The starting design is a nanobody (VHH) that sits on its target, a polymerase nucleotidyl transferase domain-containing protein from Gordonia rhizosphera, mainly through CDR1 and CDR3. All structures and binding outcomes here come from computation, not experiment.

Target sequence: MTRTNFCPATTIDGVDEAQMTVTADTTRLRGALATHADEVAEALSAAGVVHAHLFGSVARGDASADSDIDIYVVFSDTTPGRILMTTGGLTERLRRITNVRVDVVDETLGDPRVLETARKDLIPLESILT

Starting nanobody: EVQLVESGGGTVQPGGSLRLSCEVSGTFISLYDTGWDRQAPGKQRELVATIKSDGSIEYADSVKGRFAISRDKDKNTVYLEMNNLKPEDTAVYYCDVKENYSLVPKTERSWGQGTQVTVSS

Computed backbone of the complex, before any changes:
């Protein structure tokens, strides 16, 4: 059977094929964010986050039962000591809000190997929260 | 801290082709909208092409079907392939990043130094 022109996202017009092909654990983890969207957005804003993206397996859609939610953040205040403390506090707050494992990686102090991987998978966090 | 370095400009005859490159540092191009503007002598700067953070693309009407924007997330580089060039395409081409933050109502823009494209016989 002919699949159509190109990638799964364009196989059938007007359908988000990426969402329909994601693992059940991806749906569960994205749902943990979406169910608590207002609290998640408030936690990010209170921490001084100006820009946020998902990355990793939840962003790709191939999460498993033991996957974390990986969040890439940009802070307005790039002072290293403040970033270190704020990232830790934000991580703990997001874990309490969502009741799942969350890791937060910041643009400035993040592990270069993690950042290198993240830039390939980034999707806007607001696309999940709305 | 965001830096953009354009290259690939030059002089070509009408109907020719050029490929512009823009290496971005200080941020990731997949986070933001990136693209190309141009400014001809005595004219206002105008949008040529934009690739949004989600990968969707917009072109100015004057370049549709002739220009193609693309990006390489691994090299953090944005490209503009320009085909069937016309004298009207003569301009300085600027790569830009629009840091359109999602959690605050603020956008910051950065541009490179520009690269000259000249279409003449």

Numbering is sequential along each chain, with no antibody scheme. In CDR1, Phe28 lies against the target's Tyr72, Leu115, Arg119 and Leu122, while Leu31 and Tyr32 meet target His51. In CDR3, Tyr101 through Val104 gather around a target strand at Val50, with which Ser102 and Leu103 form backbone hydrogen bonds. Each variant is built on and compared with the template, meaning the best design so far.

The first variant has tyrosine in place of Thr27, which grazes target Glu107, and leucine in place of Ser102, which hydrogen-bonds to target Val50, His51 and Glu126. Judged against the template, the pair confers diminished predicted binding. No reliable pose emerges. Leucine has no hydroxyl to continue serine's side-chain bonding, a plausible cost, though the tyrosine may also contribute.

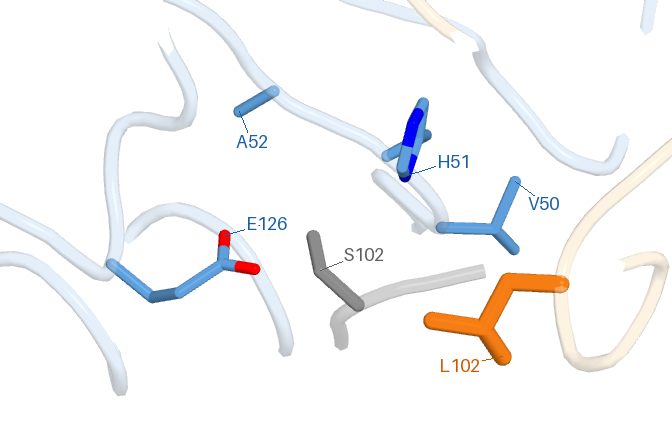
Leucine in place of Ser102, laid onto the template's pose near target Val50, His51 and Glu126, with the old side chain gray, the new one orange and target residues blue. Dashes in these pictures mark polar contacts in a single prediction; the text counts only contacts that most of the models share.

Next come alanine in place of Thr27, at the edge of target Glu107, and glutamate in place of Ser30, which hydrogen-bonds to the backbone of target Arg119. With these swaps, the computed verdict is improvement, and this becomes the template. Ala27 still only grazes Glu107, but Glu30 rests against Arg119 and forms a salt bridge with it. Framework Asn76 gains a hydrogen bond to Arg119 as Asp74 loses one, and Leu31 lets go of target His51. The charge pair is the likeliest benefit, although neither swap is tested alone.

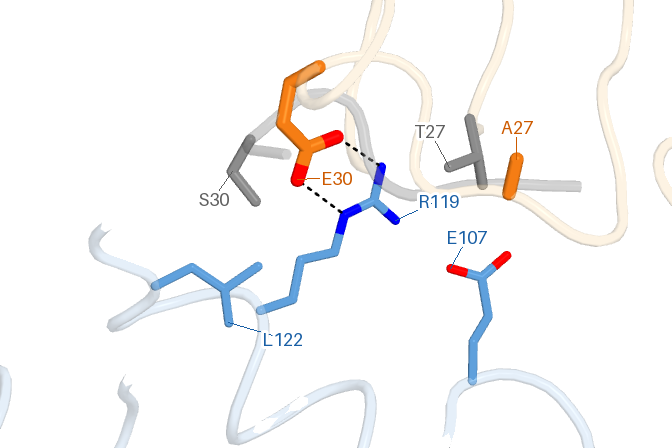
Glutamate in place of Ser30 and alanine in place of Thr27, with target Glu107, Arg119 and Leu122.

Arginine goes in place of Glu99, a CDR3 residue with no lasting target contact. Introducing it leaves predicted affinity about unchanged, so the template keeps Glu99. Arg99 does form a salt bridge with target Glu107, but a sensible charge pair need not bring a net gain.

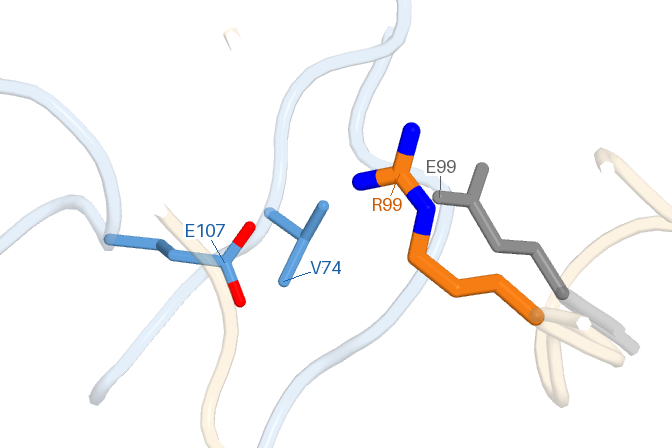
Arginine in place of Glu99, with target Val74 and Glu107.

Another variant puts asparagine in place of Phe28, which covers target Tyr72, Leu115, Arg119 and Leu122, and glycine in place of Glu30, the partner of Arg119. Its predicted affinity is far lower than the template's. The binder has no dependable placement. Stripping away both a large nonpolar ring and a salt bridge probably leaves CDR1 little to hold with.

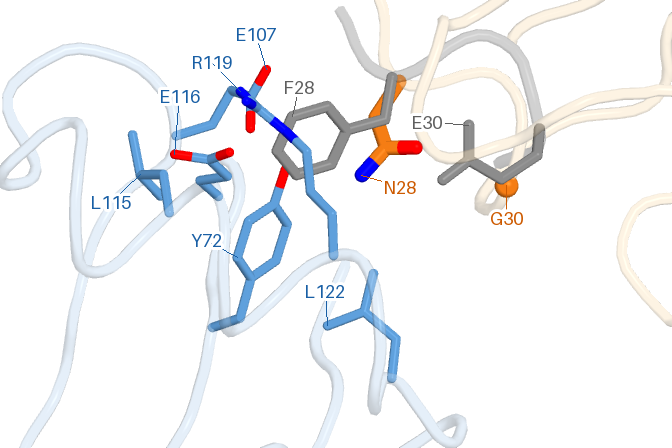
Asparagine in place of Phe28 and glycine in place of Glu30, with target Tyr72, Leu115, Arg119 and Leu122.

In CDR3, isoleucine goes in place of Val104, which rests on target Val50. Judged against the template, this swap weakens modelled binding. Ile104 keeps Val50 and also reaches target Ser45 and Val49, but the binder's Ser102 loses its backbone hydrogen bond to target His51. The extra bulk may nudge the loop out of its preferred fit.

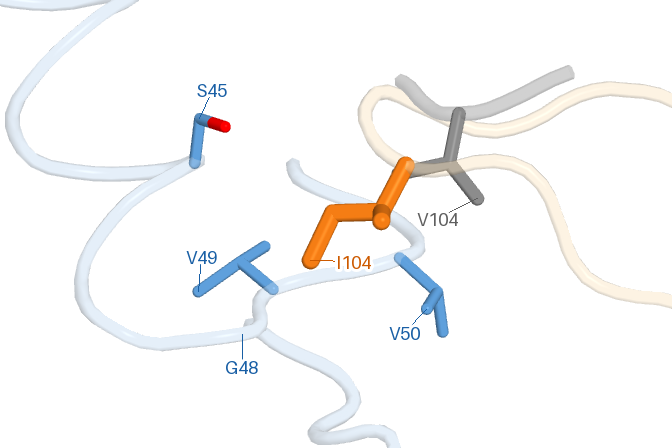
Isoleucine in place of Val104, with target Ser45, Val49 and Val50.

Proline goes in place of Gly26, a CDR1 residue that just brushes target Glu107. If it is introduced, the prediction is improvement, and Pro26 joins the template. The ring now sits against Glu107. Besides supplying contact surface, proline restricts a backbone that glycine leaves flexible, which may steady the loop.

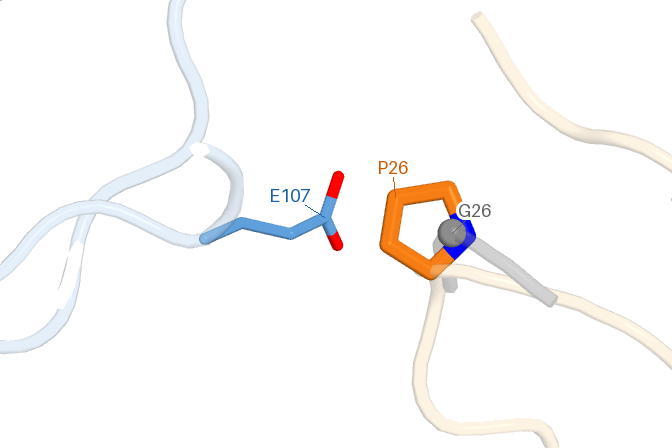
Proline in place of Gly26, beside target Glu107.

One variant pairs aspartate in place of Phe28, on the target's Tyr72 and Leu115 patch, with tryptophan in place of Tyr101, which lies on target Val50. Introducing them sharply decreases predicted affinity. No trustworthy pose results. A charge is likely unwelcome on that largely nonpolar patch, and the bigger ring could crowd the strand, but the effects cannot be separated.

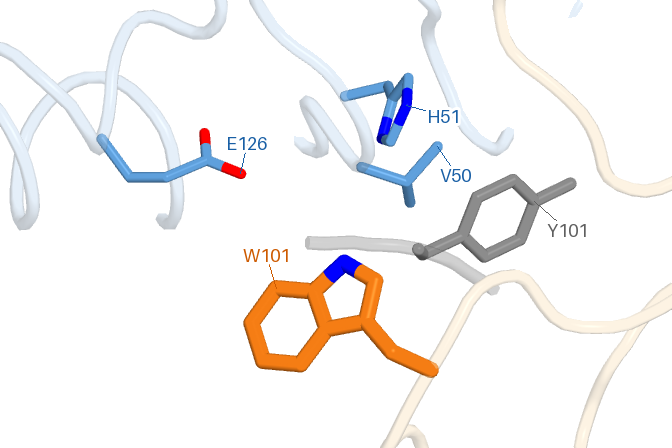
Tryptophan in place of Tyr101, laid onto the template's pose near target Val50, His51 and Glu126.

Arginine in place of Ser102 comes with lysine in place of Val104. Both original residues contact target Val50, and the serine also bonds to His51 and Glu126. This variant's computed affinity is far lower. Arg102 finds no stable partner, Lys104 merely skims target Ser76, and the binder's Leu103 loses its hold on target Val49 and Val50, backbone bond included. Long, charged side chains seem unable to sit along this strand, even with acidic Glu126 nearby.

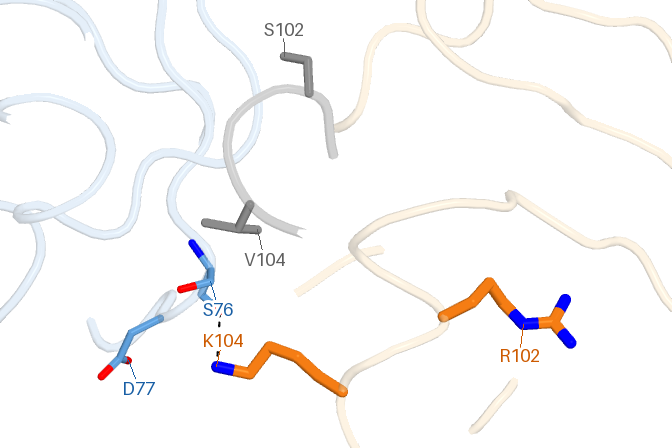
Arginine in place of Ser102 and lysine in place of Val104, with the template laid onto the new pose near target Ser76 and Asp77.

Threonine goes in place of Phe28, which spans target Tyr72 and its neighbours, and asparagine in place of Ser102, which bonds to target Val50, His51 and Glu126. Judged against the template, they confer greatly diminished predicted binding. The pose is uncertain. Threonine offers much less nonpolar surface than phenylalanine, and asparagine, though polar, may not reproduce serine's compact bonding geometry.

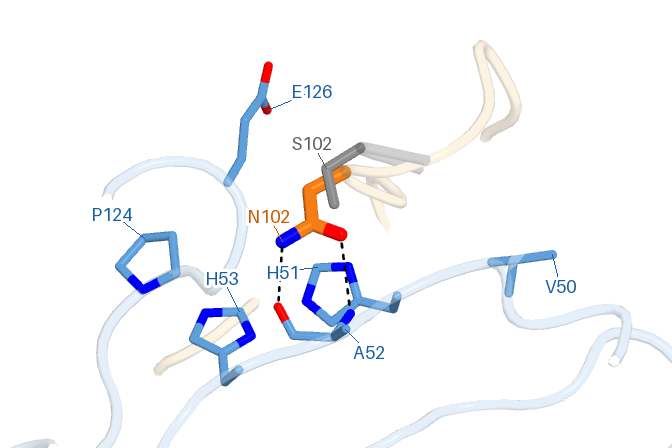
Asparagine in place of Ser102, with target Val50, His51, His53 and Glu126.

The following variant has isoleucine in place of Tyr32, which leans on target His51, and tyrosine in place of Ser102, which hydrogen-bonds to that same histidine. With both introduced, the computed verdict is severe impairment. No convincing arrangement is found. Tyr102 retains a hydroxyl but carries it much farther from the backbone, and Ile32 has no aromatic face, so His51 may lose support on both sides.

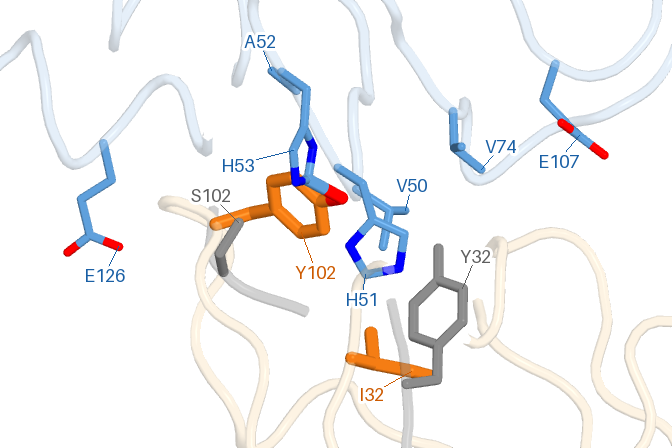
Tyrosine in place of Ser102 and isoleucine in place of Tyr32, with target Val50, His51, His53 and Glu126.

Within CDR1, isoleucine goes in place of Phe28, which contacts target Tyr72, Leu115, Arg119 and Leu122, and asparagine in place of Tyr32, the neighbour of target His51. Introducing these swaps greatly decreases modelled affinity. The binder cannot be placed with confidence. Isoleucine preserves nonpolar character, so ring size and shape may matter at position 28, unless the loss of Tyr32 accounts for the drop.

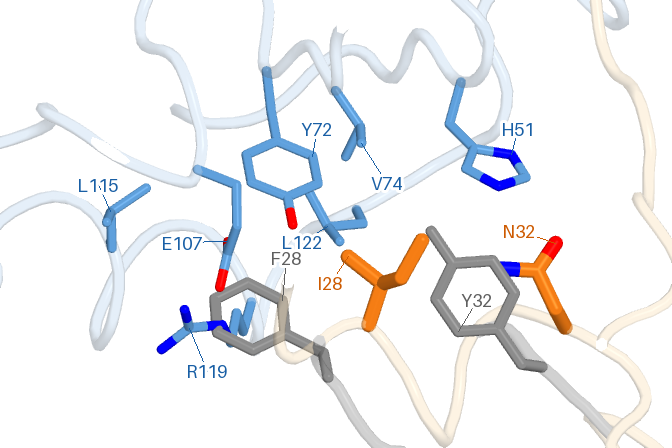
Isoleucine in place of Phe28 and asparagine in place of Tyr32, with target His51, Tyr72, Leu115, Arg119 and Leu122.

Arginine in place of Glu99 is tried again, now on the template carrying Pro26, where the glutamate still has no persistent target contact. This variant's predicted affinity is higher, and it becomes the template. Arg99 again forms a salt bridge with target Glu107, and the binder's Tyr101 regains contact with target His51. Pro26 also touches Glu107 and may help the charge pair pay off, though the contacts do not settle why the two attempts differ.

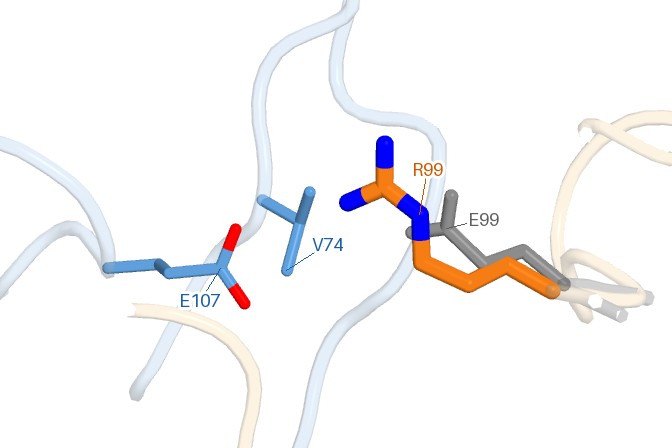
Arginine in place of Glu99, shown with target Val74 and Glu107.

Valine goes in place of Ser102, with its bonds to target Val50, His51 and Glu126, and leucine in place of Val104, which touches Val50. Judged against the template, the pair reduces predicted binding. Val102 keeps the backbone pairing with Val50 but only rests against Glu126, and its hydrogen bonds to His51 are gone. Leu104 stays on Val50, while the binder's Asn100 picks up a backbone bond to His51. Valine appears small enough to preserve the pose, but cannot stand in for the hydroxyl.

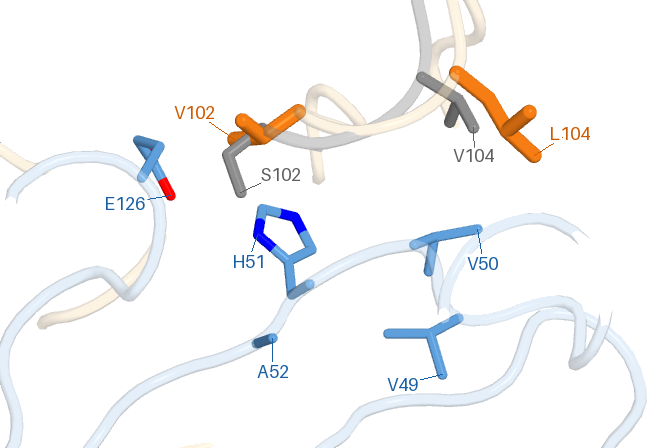
Valine in place of Ser102 and leucine in place of Val104, with target Val50, His51 and Glu126.

Tyrosine goes in place of Leu103, which nestles among target Leu44, Val49, Val50 and His51 and pairs its backbone with Val50. If this swap is made, the expected result for binding is impairment. Tyr103 contacts target Ala41, Leu44, Ser45, Val49 and Ala52 and hydrogen-bonds to Glu126, but gives up the backbone pairing. The binder's Val104 leaves Val50, Tyr101 leaves His51, and Ser102 loses its backbone bond to His51 as Asn100 gains one. The larger ring seems to win its contacts by pulling the loop off the strand.

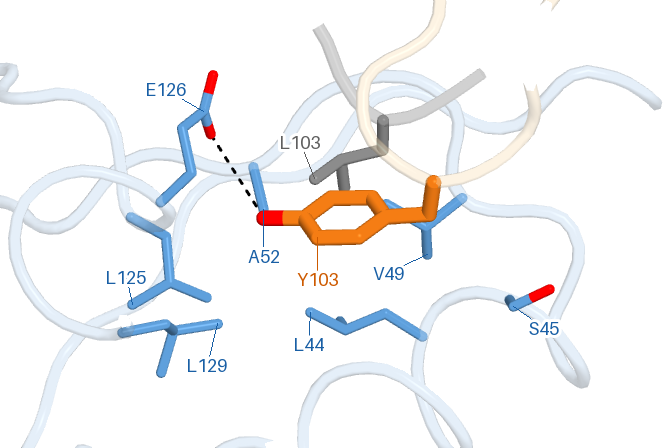
Tyrosine in place of Leu103, with target Leu44, Ser45, Val49, Ala52 and Glu126.

Leucine in place of Val104, which sits on target Val50, is also tried alone. Introducing it decreases predicted affinity. Leu104 still contacts Val50, but the binder's Tyr101 slips off target His51. As with isoleucine, a slightly larger side chain appears to disturb its neighbours. The earlier drop with Val102 and Leu104 together therefore cannot be assigned to Val102 alone.

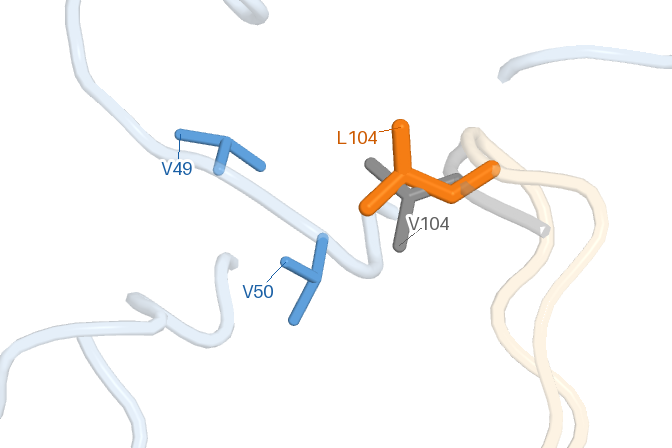
Leucine in place of Val104, with target Val49 and Val50.

The best design overall carries Pro26, Ala27, Glu30 and Arg99. It is predicted to bind far better than the starting nanobody, and its interface is modelled with confidence.

Final sequence: EVQLVESGGGTVQPGGSLRLSCEVSPAFIELYDTGWDRQAPGKQRELVATIKSDGSIEYADSVKGRFAISRDKDKNTVYLEMNNLKPEDTAVYYCDVKRNYSLVPKTERSWGQGTQVTVSS

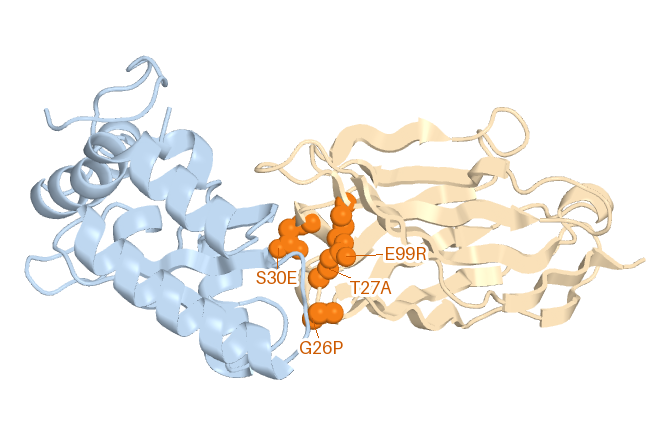
The whole final complex, with the target pale blue, the binder pale orange and the side chains that differ from the start as orange spheres.

For this target, the predictions favor a CDR3 that keeps its backbone paired with target Val50. That means small, polar serine at binder position 102 for target His51 and Glu126, leucine at 103 against target Leu44 and Val49, and compact valine at 104. In CDR1, they favor phenylalanine at 28 on the target's Tyr72, Leu115, Arg119 and Leu122. The binder's Tyr32 and Tyr101, beside target His51, also look worth keeping. The evidence for positions 28, 32, 101 and 102 comes only from paired swaps.

Around that core, the predicted gains come with glutamate at 30 facing target Arg119, introduced alongside alanine at 27, and with proline at 26 and arginine at 99 facing target Glu107. The arginine helps only in the template that has the proline. The predictions argue against losing the aromatic ring at 28, adding bulk or positive charge at 102 through 104, and accepting new side-chain contacts at the cost of backbone hydrogen bonds to the target's strand.